# A nanobody against a DUF2087 domain protein

The starting design is a 126-residue nanobody modelled against a DUF2087 domain-containing protein from Frigidibacter.

Target: MLDKTITNALLALRAQIIRENLDGLEHVNALLIQRGIDPAAQHVRRKIPVDSCKQREVKMIVLEALRGGAKRPAEIGAHFIACKPEVAPDRAMLRVYRAIYKMRDGGAVVKDGGAWRLAQ

Starting nanobody: QVQLVESGGGSVQAGGSLRLSCAASGNTSSIYYVGWFRQAPGKEREGVAALNTRNRKPYYADSVKGRFTVSLDNAKNTVYLQMNSLKPEDTALYYCAATNIGGVDDPEEVDIYQYWGQGTQVTVSA

The two are predicted to dock like this:
């Protein structure tokens, strides 16, 4: 019981360090390894750093969303919201559509049925 | 910055006609499309018609083609939806909406619209 509590606290601390880009990740990983936990097997979403997705222009967010293939506008919107969670969904979709059509006119994206993909 | 007010809703028997009006005020020169949307109870809001205000090109959902006509009176900053041959399934709350996003493929897409009216009820009895 206590040993599982300590392990869970280390995993929570590790997740916070990664999400907030704090110091100490190497030390927490070492403690997890000592307890038989593989830190590389843990999935943690990183918080947006100062020069990250949160600070990026909508165009770059759309390009990142399309890196893995064609996406529907709602999927691109979900990616935008992950980067800028304070933006209401209807406002997020407006920004996404404005960017997509501007990028289409500039040749960066093309429509592929009900989805959008990178032109190259 | 743009306010939209719908009017002209009401009750009518099947086969009848109604004309909805959408009066726009504020910074109306920035508007590229005006759209008409409707929402029946328990259903999602759907696009009915849209008008490109720059070239007057209309767009219609398949379910209303040939029955509904959208038009613009620039002098009154008012967009109309003439609804003919009404059916009970046309019963819904009708919304006017506007956007400054231009050059879109599907101007009936609800997610491109940034300004919305409060809605006007249309009821069509059998």
């Amino acid at each position: 019981m206590l040993d599982k509590t300590i392990t869970n606290a280390l995993l929570a601390l590790r997740a916070q360090i990664i999400r907030e880009n704090l110091d100490g990740l190497e030390h927490v990983n070492a403690l997890l390894i000592q307890r038989g936990i593989d830190p590389a097997a843990q999935h943690v979403r990183r918080k947006i750093p100062v020069d990250s997705c949160k600070q990026r222009e909508v165009k770059m967010i759309v390009l990142e969303a399309l890196r893995g293939g064609a996406k529907r506008p709602a999927e691109i919107g979900a990616h935008f919201i992950a980067c800028k969670p304070e933006v209401a969904p209807d406002r997020a979709m407006l920004r996404v559509y404005r960017a997509i059509y501007k990028m289409r006119d500039g040749g960066a994206v093309v429509k592929d049925g009900g989805a959008w993909r990178l032109a190259q | 910055q743009v306010q939209l007010v719908e009017s002209g809703g009401g009750s009518v028997q099947a086969g009848g006609s109604l004309r909805l009006s959408c009066a726009a005020s504020g910074n109306t020169s920035s508007i590229y499309y005006v759209g008409w949307f409707r929402q029946a109870p328990g259903k999602e809001r759907e696009g009915v018609a849209a008008l490109n205000t720059r070239n007057r090109k209309p767009y219609y959902a398949d379910s209303v083609k040939g029955r509904f006509t959208v038009s613009l009176d620039n002098a009154k900053n008012t967009v109309y939806l003439q609804m003919n041959s009404l059916k009970p399934e046309d019963t819904a709350l009708y919304y006017c909406a506007a956007t400054n996003i231009g050059g879109v493929d599907d101007p009936e897409e609800v997610d491109i619209y940034q300004y919305w009216g409060q809605g006007t009820q249309v009821t069509v009895s059998a």

Numbering is sequential along each chain, not by an antibody scheme. All structures and binding outcomes here are computed predictions, with no measured affinities behind them.

The nanobody lays its CDR3 loop along a helical face of the target. Binder N100 and I101 meet target R98, while binder G103, V104 and D105 lie around target Y101, R104 and K111. Binder E109, D111 and I112 gather at target Y97, and binder Q114 rests on target L94.

Each mutant is compared with the parent, the best design so far. Mutations are in the binder, within CDR3 unless noted, and target residues are always marked as such.

## The loop around target Y101 and R104

What does I101E+D105W+Y113F do?

Prediction: It is expected to be a far weaker binder, with no reliable placement on the target. In the parent, I101 lies against target R98, Y113 grazes target L94, and D105 forms salt bridges with target R104 and K111. Tryptophan cannot supply that negative charge, a plausible cause of the loss.

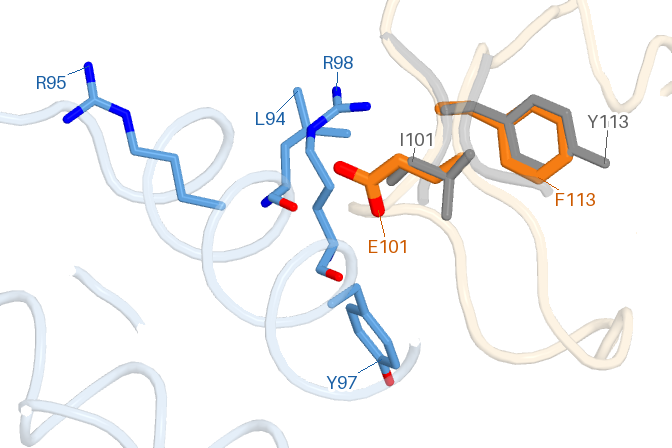
I101E and Y113F on the parent's pose near target L94 and R98, with old side chains gray, new ones orange and target residues blue. In every panel, a dashed line is a polar contact in that particular model; a bond that most other predictions lack is treated as absent in the text.

How does V104L+D105N fare?

Prediction: This mutant is predicted to bind much worse, and its position is uncertain. Both original residues touch target Y101. Leucine adds bulk there, while asparagine keeps aspartate's shape without its charge; either could be responsible.

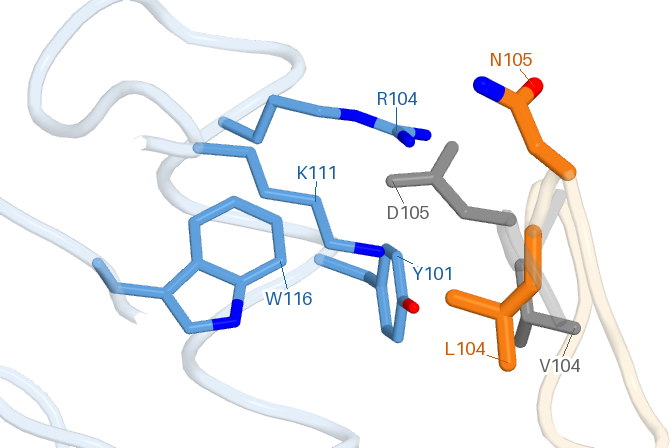
V104L and D105N on the parent's pose, with target Y101, R104 and K111.

What follows from G103Y+D106V?

Prediction: A far weaker binder is expected, with no dependable arrangement. G103 hydrogen-bonds to target R104 through its backbone, whereas D106 only brushes target Y101. A tyrosine ring may crowd that close backbone approach.

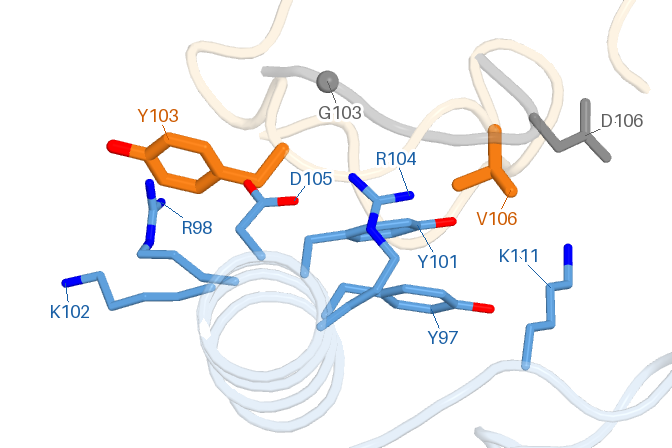
G103Y and D106V on the parent's pose, with target Y101 and R104.

What about G103W+D111Y?

Prediction: The pair is predicted to bind worse, without a trustworthy fit. Large rings replace both the glycine at target R104 and the aspartate against target M93 and Y97, so either site may be overfilled.

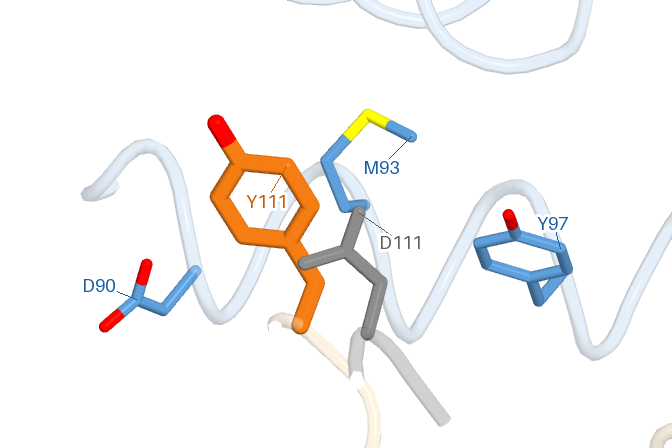
D111Y beside target M93 and Y97.

How does G103I+V104I+D105E compare?

Prediction: It is expected to be a much weaker binder, and its placement is unresolved. All three residues facing target Y101 and R104 grow. Glutamate preserves the charge at 105, so charge alone appears insufficient amid these changes.

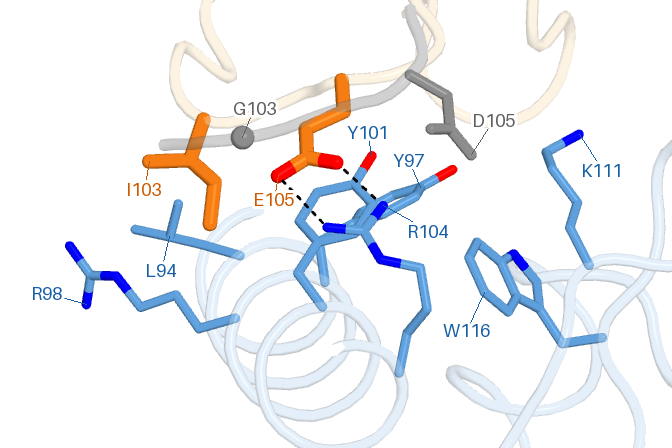
G103I and D105E with target Y101, R104 and K111.

## Along the helix, from target R91 to R104

What happens with N100W+D111M?

Prediction: The mutant is predicted to bind far worse and finds no convincing position. Tryptophan is a poor substitute for the amide of N100, which hydrogen-bonds to target R98. Methionine also lengthens the side chain facing target M93 and Y97.

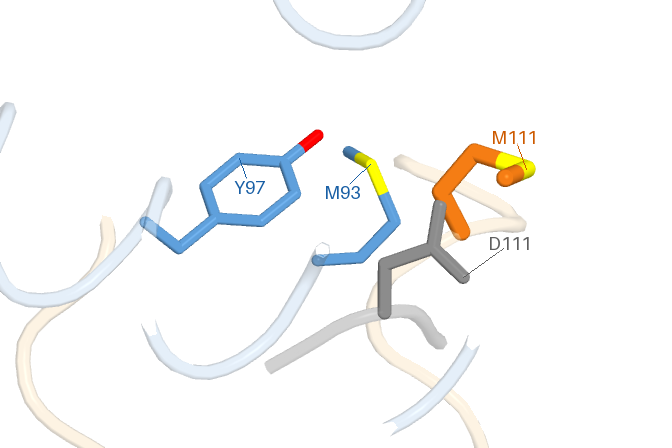
D111M beside target M93 and Y97.

What does G103S+Q114E do?

Prediction: This one is predicted to bind better. S103 keeps the backbone hydrogen bond to target R104. E114 still rests on target L94 and adds salt bridges to target R91 and R98, while I101 gains contact with target Y101. The added charge pairing is a likely explanation, though neither mutation is tested alone. This mutant becomes the parent.

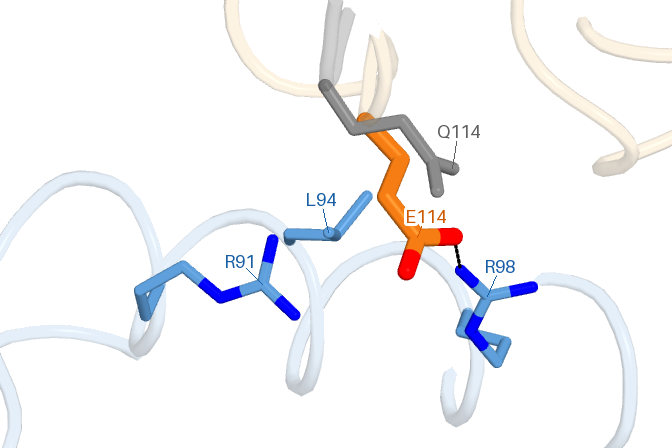
Q114E among target R91, L94 and R98.

How does D105S+D111S+I112Q fare?

Prediction: Expect a far weaker binder, with no credible docking. Serines remove the charge that pairs with target R104 and K111 and shorten the side chain at target M93. Glutamine makes the nonpolar contact between I112 and target Y97 polar. Any of these could matter.

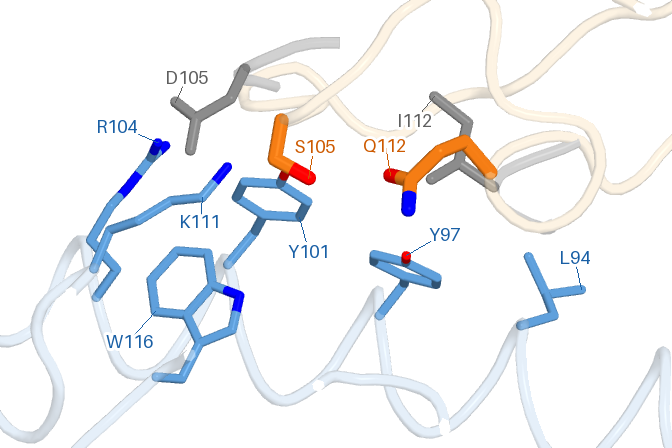
D105S and I112Q on the parent's pose, with target Y97, R104 and K111.

What follows from Y32N+N100D+D111H?

Prediction: It is predicted to bind about as well as the parent, which stays. Position 32, in CDR1, makes no lasting target contact in either form. D100 turns the hydrogen bond with target R98 into a salt bridge, H111 keeps the contacts with target M93 and Y97, and the G102 backbone gains a hydrogen bond to target R104. However, salt bridges from D105 to target R104 and from E114 to target R91 disappear, perhaps cancelling the gains.

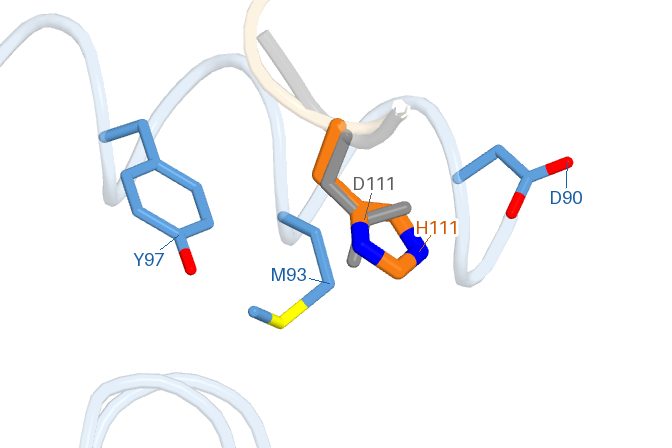
D111H near target D90, M93 and Y97.

What about S103N+V104Y?

Prediction: This pair is predicted to bind much worse, leaving the complex ill-defined. Both side chains grow where the parent's backbone meets target R104 and its valine meets target Y101, suggesting limited room.

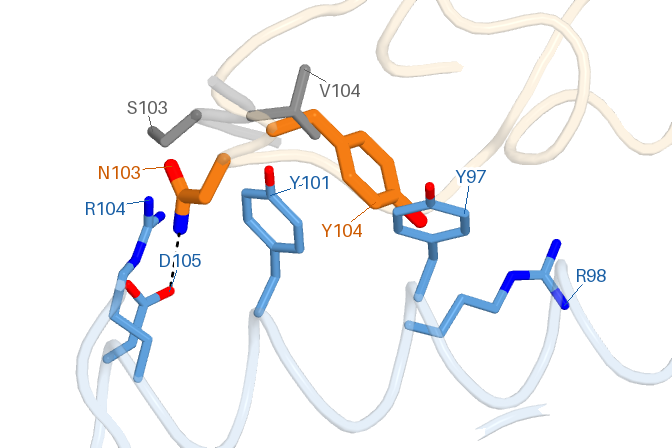
S103N and V104Y with target Y101 and R104.

How does N100D+D111H compare?

Prediction: A stronger binder is expected, and it becomes the parent. D100 forms a salt bridge with target R98, and H111 lies against target M93 and Y97, this time with no losses elsewhere. Aspartate plausibly suits the positive arginine better than neutral asparagine does, but the credit belongs to the pair.

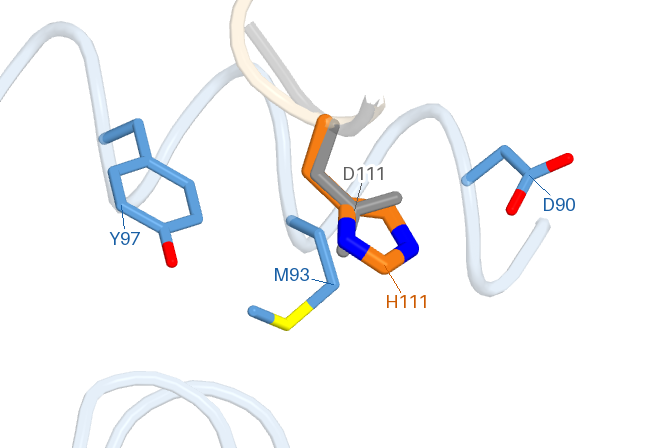
D111H with target D90, M93 and Y97.

## CDR1 and the CDR3 surface around target Y97 and Y101

What happens with T28I+G102K?

Prediction: It is expected to be a comparable binder, so the parent stays. Position 28, in CDR1, has no persistent target contact before or after. K102 gives up glycine's faint touch on target R104, while D105 gains contact with target Y101. Neither mutated position seems to carry the interface.

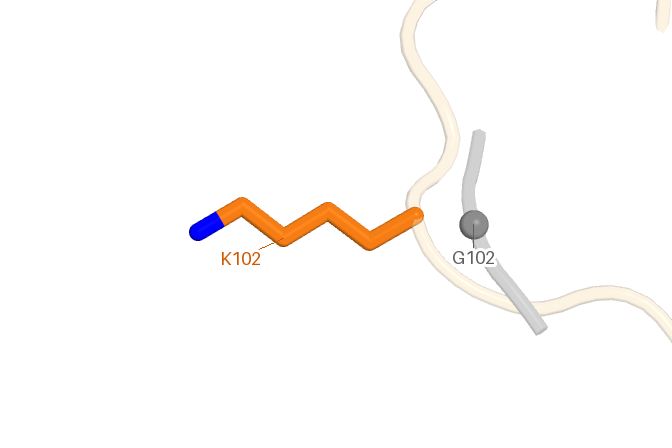
G102K, with no target residue close enough to draw.

What does E109Y+Y113L do?

Prediction: The mutant is predicted to bind far worse, with no reliable orientation. In the parent, E109 leans on target Y97 and Y113 skims target L94. A ring may fit poorly at 109, or Y113 may support the loop's shape; the contacts do not decide this.

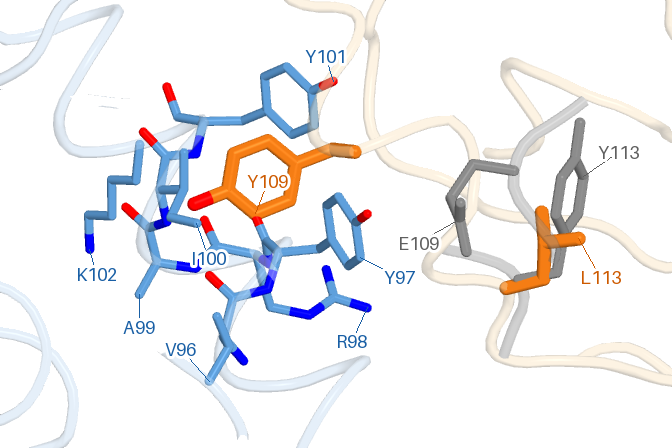
E109Y and Y113L on the parent's pose, near target Y97 and Y101.

How does I101V+E109F+I112V fare?

Prediction: A much weaker binder is expected, its placement in doubt. The valines trim nonpolar surface from I101, against target R98 and Y101, and from I112, against target Y97. Phenylalanine puts another ring at 109. Looser packing and the lost glutamate are both possible causes.

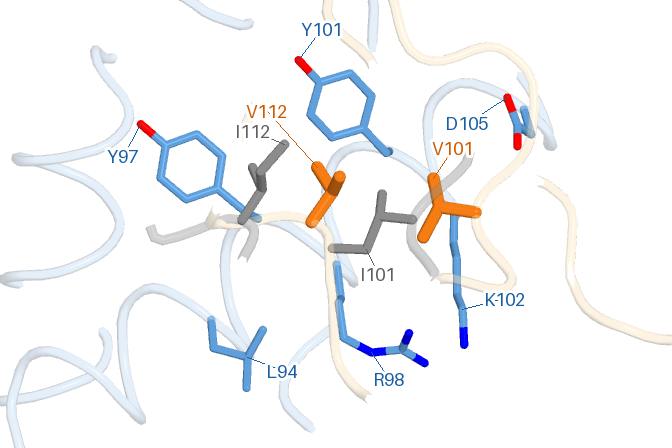
I101V and I112V with target Y97, R98 and Y101.

What follows from Y32N+V104P+E108L?

Prediction: The trio is predicted to bind better and becomes the parent. Positions 32, in CDR1, and 108 make no stable target contact before or after. P104 retains valine's contact with target Y101, while D105 gains a further hydrogen bond to that tyrosine and close contact with it and target K111. Proline's restricted backbone may steady the loop, though its contribution is not isolated.

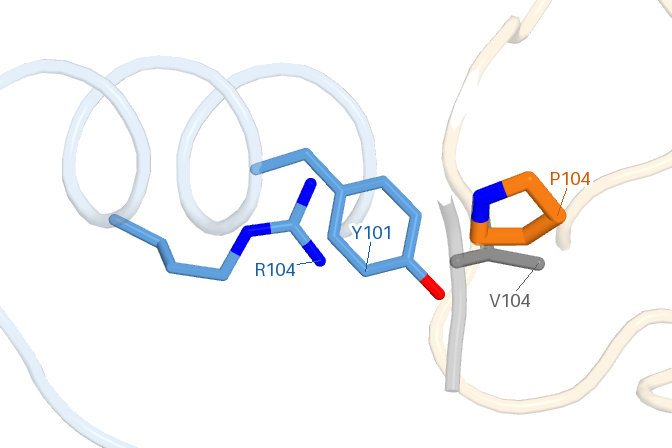
V104P beside target Y101 and R104.

What about D100Q+D105I+E109N?

Prediction: It is predicted to bind far worse, with no dependable fit. Three negative charges vanish: D100 at target R98, D105 at target K111, and E109 beside target Y97. Isoleucine also cannot make a side-chain hydrogen bond to target Y101. Lost charge pairing probably contributes.

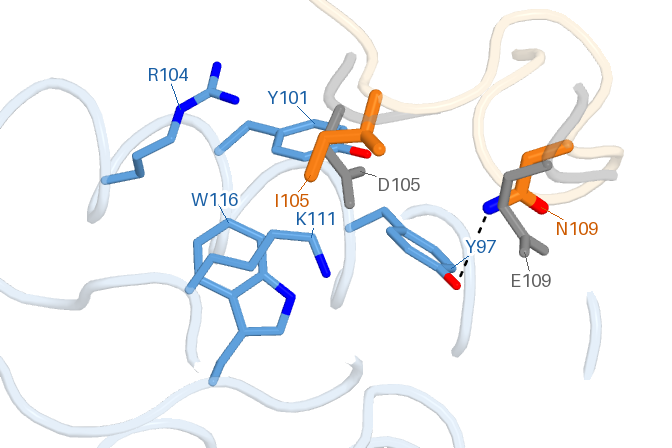
D105I and E109N with target Y97, Y101 and K111.

## The whole interface

The best design carries Y32N+N100D+G103S+V104P+E108L+D111H+Q114E. It is predicted to bind far better than the start, with a confidently modelled interface.

Final nanobody: QVQLVESGGGSVQAGGSLRLSCAASGNTSSINYVGWFRQAPGKEREGVAALNTRNRKPYYADSVKGRFTVSLDNAKNTVYLQMNSLKPEDTALYYCAATDIGSPDDPLEVHIYEYWGQGTQVTVSA

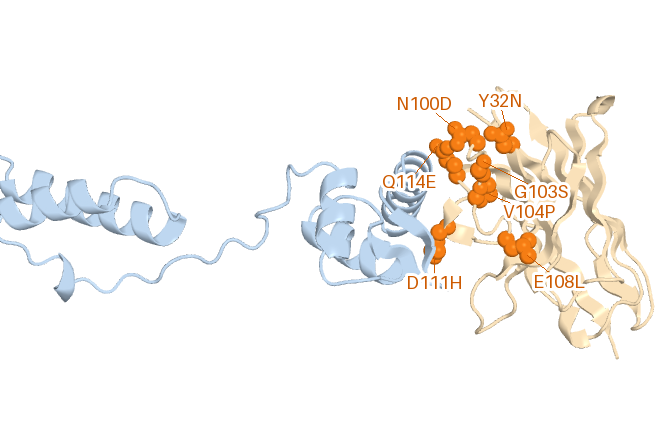
The final complex, with the target pale blue, the binder pale orange and side chains differing from the start as orange spheres.

The predictions favor a CDR3 that meets the target's positive residues with acidic side chains: D100 and E114 at target R98, and D105 at target K111. D105 also hydrogen-bonds to target Y101 and touches target W116.

They also favor close packing around the target's two tyrosines. Nonpolar I101, P104 and I112 meet target Y101, while E109, H111 and I112 meet target Y97. A small residue such as serine suits 103, where the backbone bonds to target R104.

The predictions argue against replacing D105 or E109, going beyond serine's size at 103, putting leucine, isoleucine or tyrosine at 104, or altering I101 and I112. Every mutant with such a change is predicted to bind worse, but each carries several mutations, so these cautions remain inferences.